# A nanobody against ribosomal protein uL10

The starting design is a nanobody that sits against a helical face of its target, large ribosomal subunit protein uL10 from Fusobacteriaceae.

Target sequence: MATQLKKELVAELVEKISKAQSIVLVDYQGLKVNQETELRKQMRENGAEYLVAKNRLFKIALAEAGIADKFDDLLEGTTAFAFGYADPVTPAKVVYDVEAAQAKANAKAKKTIFTIKGGVLTGKRVEASEVVALAKLPSREQLLSMVLNGMLGPVRKLAYATVAIAEKKEAAAE

Starting nanobody: DVQLQASGGGSVQAGGSLRLSCVASQNILNAYSMGWYRQVPGSQRERVALIVLDMTDYAGSVEGRFTISRDNAKNSIYLQMNNLKPEDSAVYYCRADSSRSYWGQGTQVTVSS

Predicted starting complex, target first:
Amino acid sequence: MATQLKKELVAELVEKISKAQSIVLVDYQGLKVNQETELRKQMRENGAEYLVAKNRLFKIALAEAGIADKFDDLLEGTTAFAFGYADPVTPAKVVYDVEAAQAKANAKAKKTIFTIKGGVLTGKRVEASEVVALAKLPSREQLLSMVLNGMLGPVRKLAYATVAIAEKKEAAAE
Amino acid sequence: DVQLQASGGGSVQAGGSLRLSCVASQNILNAYSMGWYRQVPGSQRERVALIVLDMTDYAGSVEGRFTISRDNAKNSIYLQMNNLKPEDSAVYYCRADSSRSYWGQGTQVTVSS
Repeated sequence: MATQLKKELVAELVEKISKAQSIVLVDYQGLKVNQETELRKQMRENGAEYLVAKNRLFKIALAEAGIADKFDDLLEGTTAFAFGYADPVTPAKVVYDVEAAQAKANAKAKKTIFTIKGGVLTGKRVEASEVVALAKLPSREQLLSMVLNGMLGPVRKLAYATVAIAEKKEAAAE
Repeated sequence: DVQLQASGGGSVQAGGSLRLSCVASQNILNAYSMGWYRQVPGSQRERVALIVLDMTDYAGSVEGRFTISRDNAKNSIYLQMNNLKPEDSAVYYCRADSSRSYWGQGTQVTVSS
């Protein structure tokens, strides 16, 4: 039987999942306290949020938010979640850059895990490689300019997905 | 409009040093990531240095020779480049990422043998 506290935590997660334009799932093994504090601050200041939640609660919340994809393989071990509320790309960019910096530190001293597992974009599961590609995209304005100028190729597919998320959010806000 | 203005480029002999500066025209102290990129004609820009939160990262080709730093009071980032090599010759660009991404206009670095 789920406790009332667990029901409240799931409801909070459902609200966050429903508001988010994107979610990045991160496999993590503790940042230093000051780094984690700064990460949470930078996420918040840029219209995003970084938090740790129990995998089982997040799985329930994904289902309740209407996301049909399965996440069992990603929701193992220690998982942190980066929600992009104002912009679908910011959480991916921040996490990608942190992952790169942590990989360097791991090579020198001790292993610290902070790696992209996958994500949610446009209400659908995306793989870690797709999150990395999202993190490497030009600004939203640059992507729109490339589409308007008729540029075609691999970047167009990712740019179209990003624009579609923004258009759906604008339509929903009406 | 926010602009990043990169400066400090120039010509130097191999083994020499240069310090690049990048100053923002407006407050972008909430940028979560700042970095330096370089581009030679005919190639894509490549990132050579990054600050994210309080962490730094460098391209392998510049590791140990380049140092990125940030001065929030001056709204600036810097790239100290030591032991320069001819292959470091490029146009250097600074970049800042917040809810929007901003690029500087670049500064030329030329290293002669």

Every structure and binding outcome here is computed, and none is measured. Residues are numbered sequentially along each chain, not by an antibody scheme.

In the binder's CDR1 loop, Y32 lies against target Q42, N46, T90, K93 and V94. CDR2 gathers V52, L53 and M55 around target V98, flanked by the acidic D54 and D57, while CDR3 reaches target K93 and N46. Every mutation is made in the binder, and each mutant is compared with the incumbent, the best design so far.

## CDR2 and its neighbours

Y58D replaces a tyrosine whose backbone hydrogen-bonds to target K104. Is predicted binding increased, decreased or unchanged?

Result: Decreased. The mutant has no reliable pose, so its contacts cannot be read. Aspartate could make the same backbone bond, so the old contact does not explain the loss.

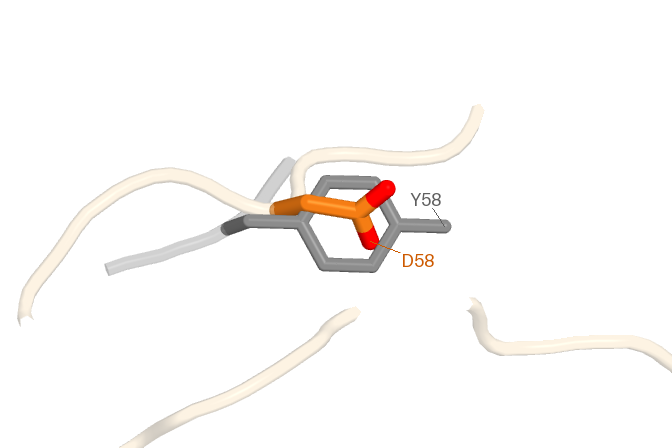
Y58D laid onto the incumbent's pose, old side chain gray and new orange, with no target residue (blue in other close-ups) near enough to draw. Each close-up shows one of several predicted models, with close polar atoms joined by dashes; the text follows the consensus of the predictions, so the two can differ.

D54E + D57G lengthens an aspartate that hydrogen-bonds to target N34 and Q35, and removes another that rests on target A101 and forms a salt bridge with K104. Does the pair reduce predicted binding?

Result: Yes, it does. The new placement is uncertain. Glycine cannot keep the salt bridge, and glutamate may overshoot its partners, but the blame cannot be divided.

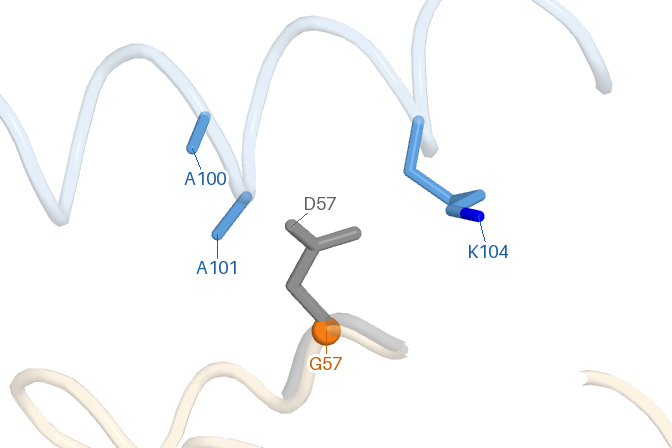
D57G laid onto the incumbent's pose, beside target A100, A101 and K104.

V52Y + L53M changes a valine lying on target D97 and V98, and a leucine nestled among target E38, L39, Q42 and V98. A quick check on the prediction: gain, loss or wash?

Result: Loss. No dependable pose emerges. The tyrosine may be too bulky, or flexible methionine may fit less neatly than leucine.

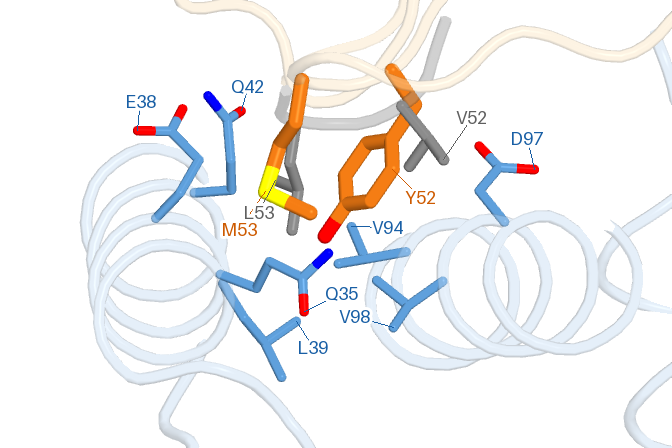
V52Y + L53M among target residues including E38, L39, Q42, D97 and V98.

Over in CDR3, S99P replaces a serine whose backbone hydrogen-bonds to target N46. Does modelled binding increase, decrease or stay unchanged?

Result: It decreases, and the contacts are unresolved. Proline lacks a backbone NH and restricts the chain's shape, either of which could disturb that bond.

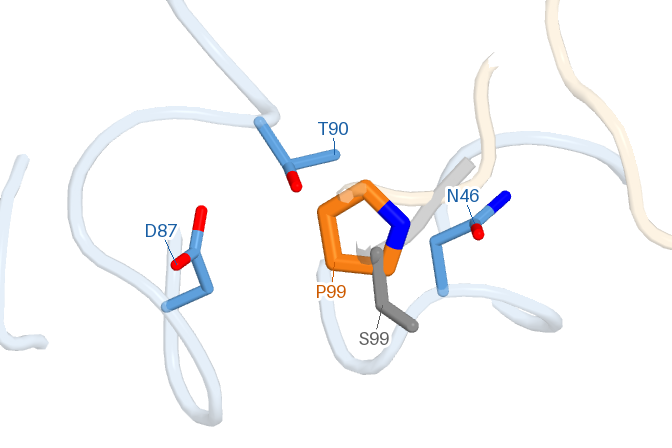
S99P with target N46, D87 and T90.

Back in CDR2, D54H alone replaces the aspartate that bonds to target N34 and Q35. Is it expected to reduce binding?

Result: Yes. With no trustworthy pose to inspect, we can only infer that these amides suit a short carboxylate, which also fits the earlier mutant carrying glutamate here.

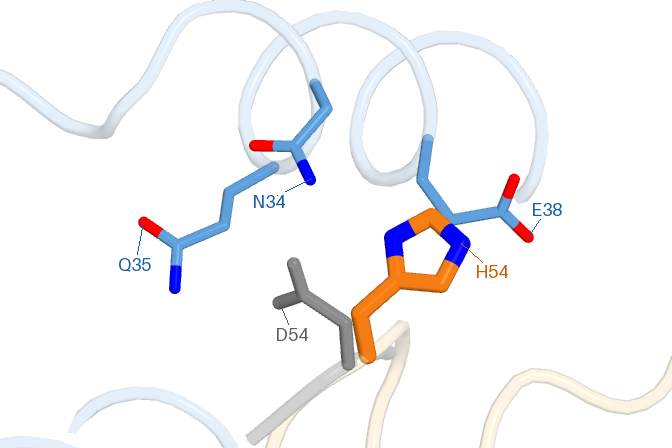
D54H with target N34, Q35 and E38.

V52I adds just one carbon to the valine touching target D97 and V98. Is that a predicted gain, loss or wash?

Result: Loss. The binder no longer settles convincingly on the target. Isoleucine and the earlier tyrosine are both larger than valine, suggesting that space here is tight.

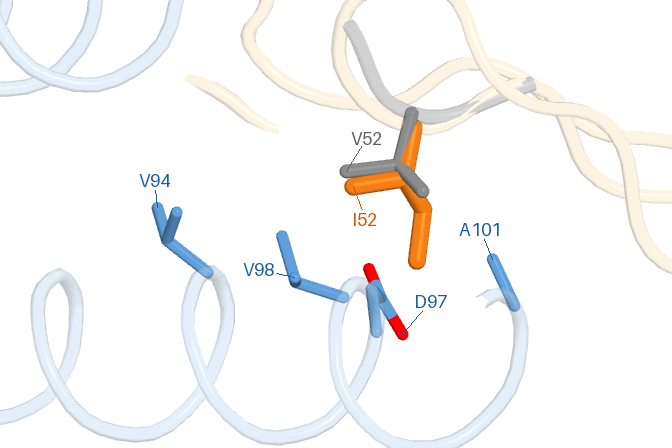
V52I laid onto the incumbent's pose, with target V94, D97, V98 and A101.

Y58K puts a positive charge where the tyrosine's backbone bonds to target K104. How would you classify computed binding: increased, decreased or unchanged?

Result: Decreased, again without a usable pose. Since both charges fare poorly here, the aromatic ring may matter, perhaps by supporting the nanobody's own structure.

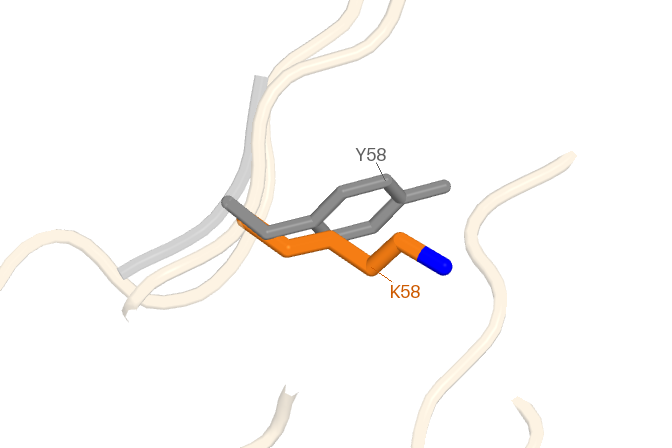
Y58K, with no target residue close enough to draw.

## Around target K93 and D97

Both chains have a D97. D97N neutralizes the binder's, which forms a salt bridge with target K93 but also lies near the like charge of target D97. Does this reduce predicted binding?

Result: Yes, it reduces it. The new contacts are uncertain, but losing the salt bridge plausibly costs more than easing the repulsion returns.

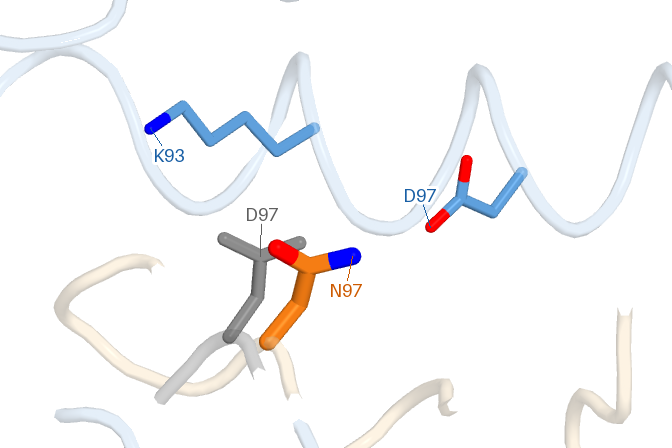
Binder D97N with target K93 and D97.

S33D replaces a CDR1 serine that hydrogen-bonds to target D97. What does the prediction say: gain, loss or wash?

Result: Loss, so the starting design remains the incumbent. No clear pose is found, and the likely trouble is one carboxylate facing another.

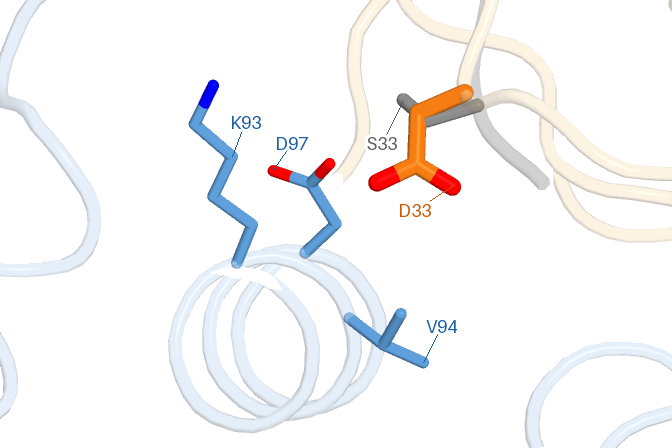
S33D laid onto the incumbent's pose, with target K93, V94 and D97.

## CDR1 and the base of CDR2

N30R + L50N changes an asparagine whose backbone bonds to target N46, and a leucine resting against target D97. Is modelled binding increased, decreased or unchanged?

Result: Increased, and both mutations enter the incumbent. R30 only grazes target Q42 and E45, and N50 makes no lasting contact. Binder Y32, however, gains a backbone hydrogen bond to target Q42, and now both leans on and hydrogen-bonds to target D97. Binder S33 loses its bond to that aspartate, and M55 leaves target V98. Removing a greasy leucine beside a charge may let Y32 settle differently, though this mutant isolates neither mutation.

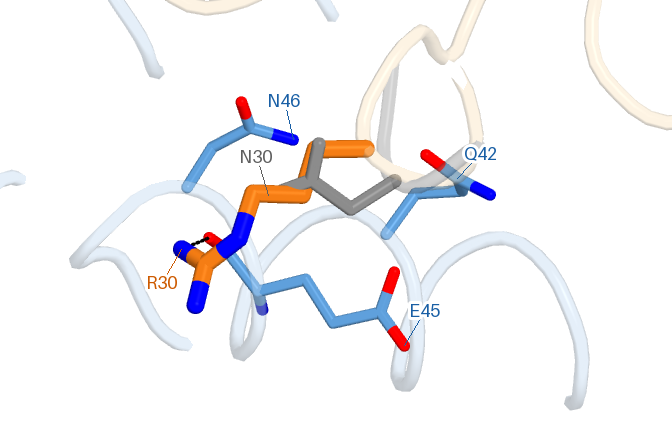
N30R with target Q42, E45 and N46.

L29N replaces a leucine that merely brushes target E45. Does it reduce computed binding?

Result: No, it increases it, and L29N is kept. N29 makes a backbone hydrogen bond to target Q42. Because the bond involves backbone, asparagine may help indirectly, by favoring a suitable loop shape.

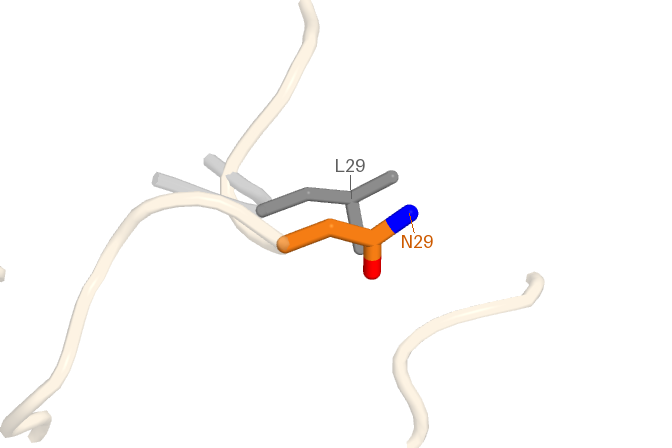
L29N, with no target residue near enough to be shown.

A31V enlarges an alanine in glancing contact with target Q42. A quick check: predicted gain, loss or wash?

Result: Gain, and A31V joins the incumbent. V31 still only skims Q42, so the contacts do not explain the improvement.

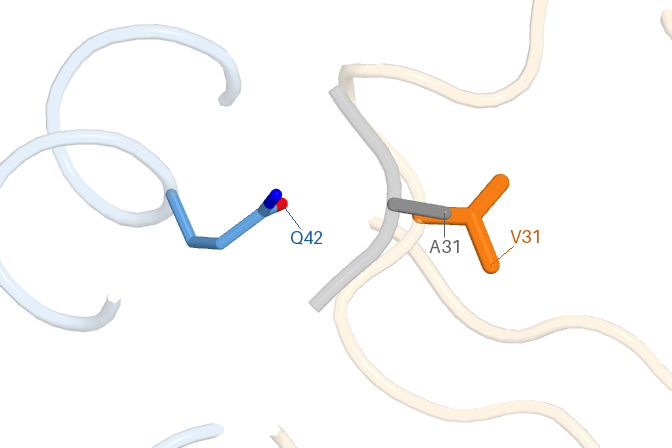
A31V beside target Q42.

## CDR3 opposite target K93

D97S puts a small, neutral side chain in place of the binder aspartate that pairs with target K93 near target D97. Would you class predicted binding as increased, decreased or unchanged?

Result: Decreased, by a large margin, so the aspartate stays. S97 hardly reaches target K93, and a new hydrogen bond from binder S101 to that lysine does not make up the difference. Together with D97N, this suggests that the negative charge is what counts.

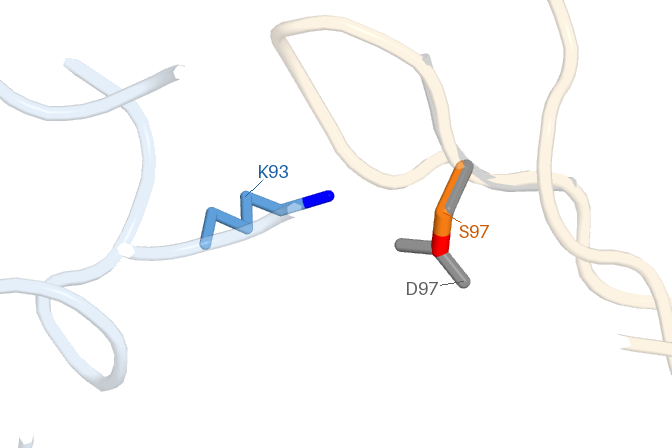
Binder D97S beside target K93.

## CDR1 opposite target E45 and N46

R30K exchanges one positive residue for another. In the incumbent, R30 now lies against target E45 and makes a backbone hydrogen bond to N46. Does the exchange reduce predicted binding?

Result: No, it holds about level, and the incumbent stands. K30 makes the same contacts, so arginine's guanidinium group seems to add nothing special.

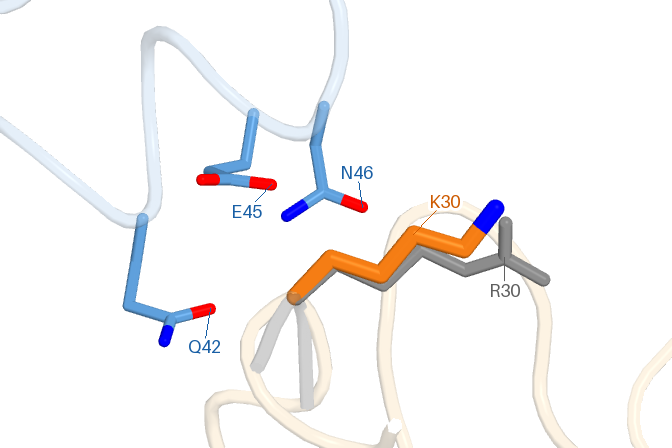
R30K with target Q42, E45 and N46.

R30N restores the starting asparagine in place of that arginine touching target E45 and N46. Is the computed effect a gain, loss or wash?

Result: Gain, and the mutation is kept. N30 preserves the packing and the backbone bond, so the contacts do not reveal why it does better. A positive charge appears unnecessary here, which hints that L50N drove the earlier paired gain, although the loop has changed since.

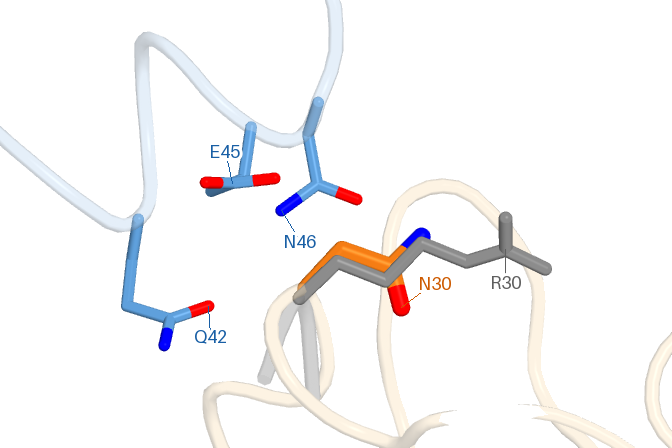
R30N with target Q42, E45 and N46.

## The whole interface

The best design carries L29N + A31V + L50N. It is predicted to bind far better than the start, and its interface is modelled with confidence.

Final nanobody: DVQLQASGGGSVQAGGSLRLSCVASQNINNVYSMGWYRQVPGSQRERVANIVLDMTDYAGSVEGRFTISRDNAKNSIYLQMNNLKPEDSAVYYCRADSSRSYWGQGTQVTVSS

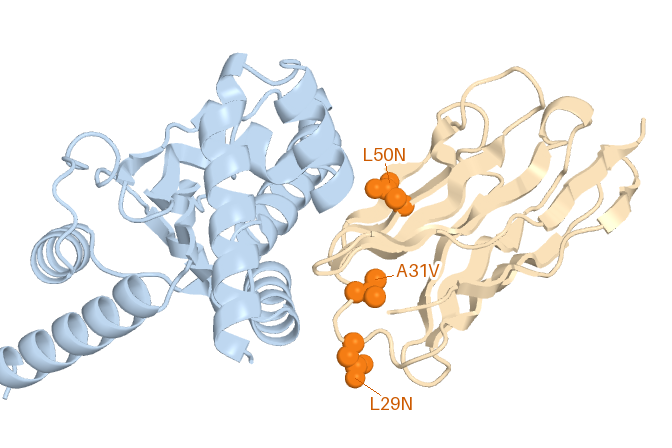
The final complex, target pale blue and binder pale orange, with side chains that differ from the start as orange spheres.

What does this target want? The predictions favor a hydrophobic centre, with a compact V52 on target V98 and A101, L53 on target E38, L39 and V98, and M55 on target A101 and Q102. Beside them, binder Y32 supplies a ring against target Q42, V94 and D97, along with hydrogen bonds to Q42, K93 and D97.

Around that centre, they favor aspartates: binder D54 facing target N34 and Q35, binder D57 facing target K104 and, most clearly, binder D97 facing target K93. Binder N29, N30, S98 and S99 add backbone hydrogen bonds. Valine is preferred at binder position 31 and probably asparagine at 50, though neither makes much contact.

The predictions argue against neutralizing binder D97, enlarging V52 or replacing D54, and against an acid at binder position 33, a charge at 58 or a proline at 99.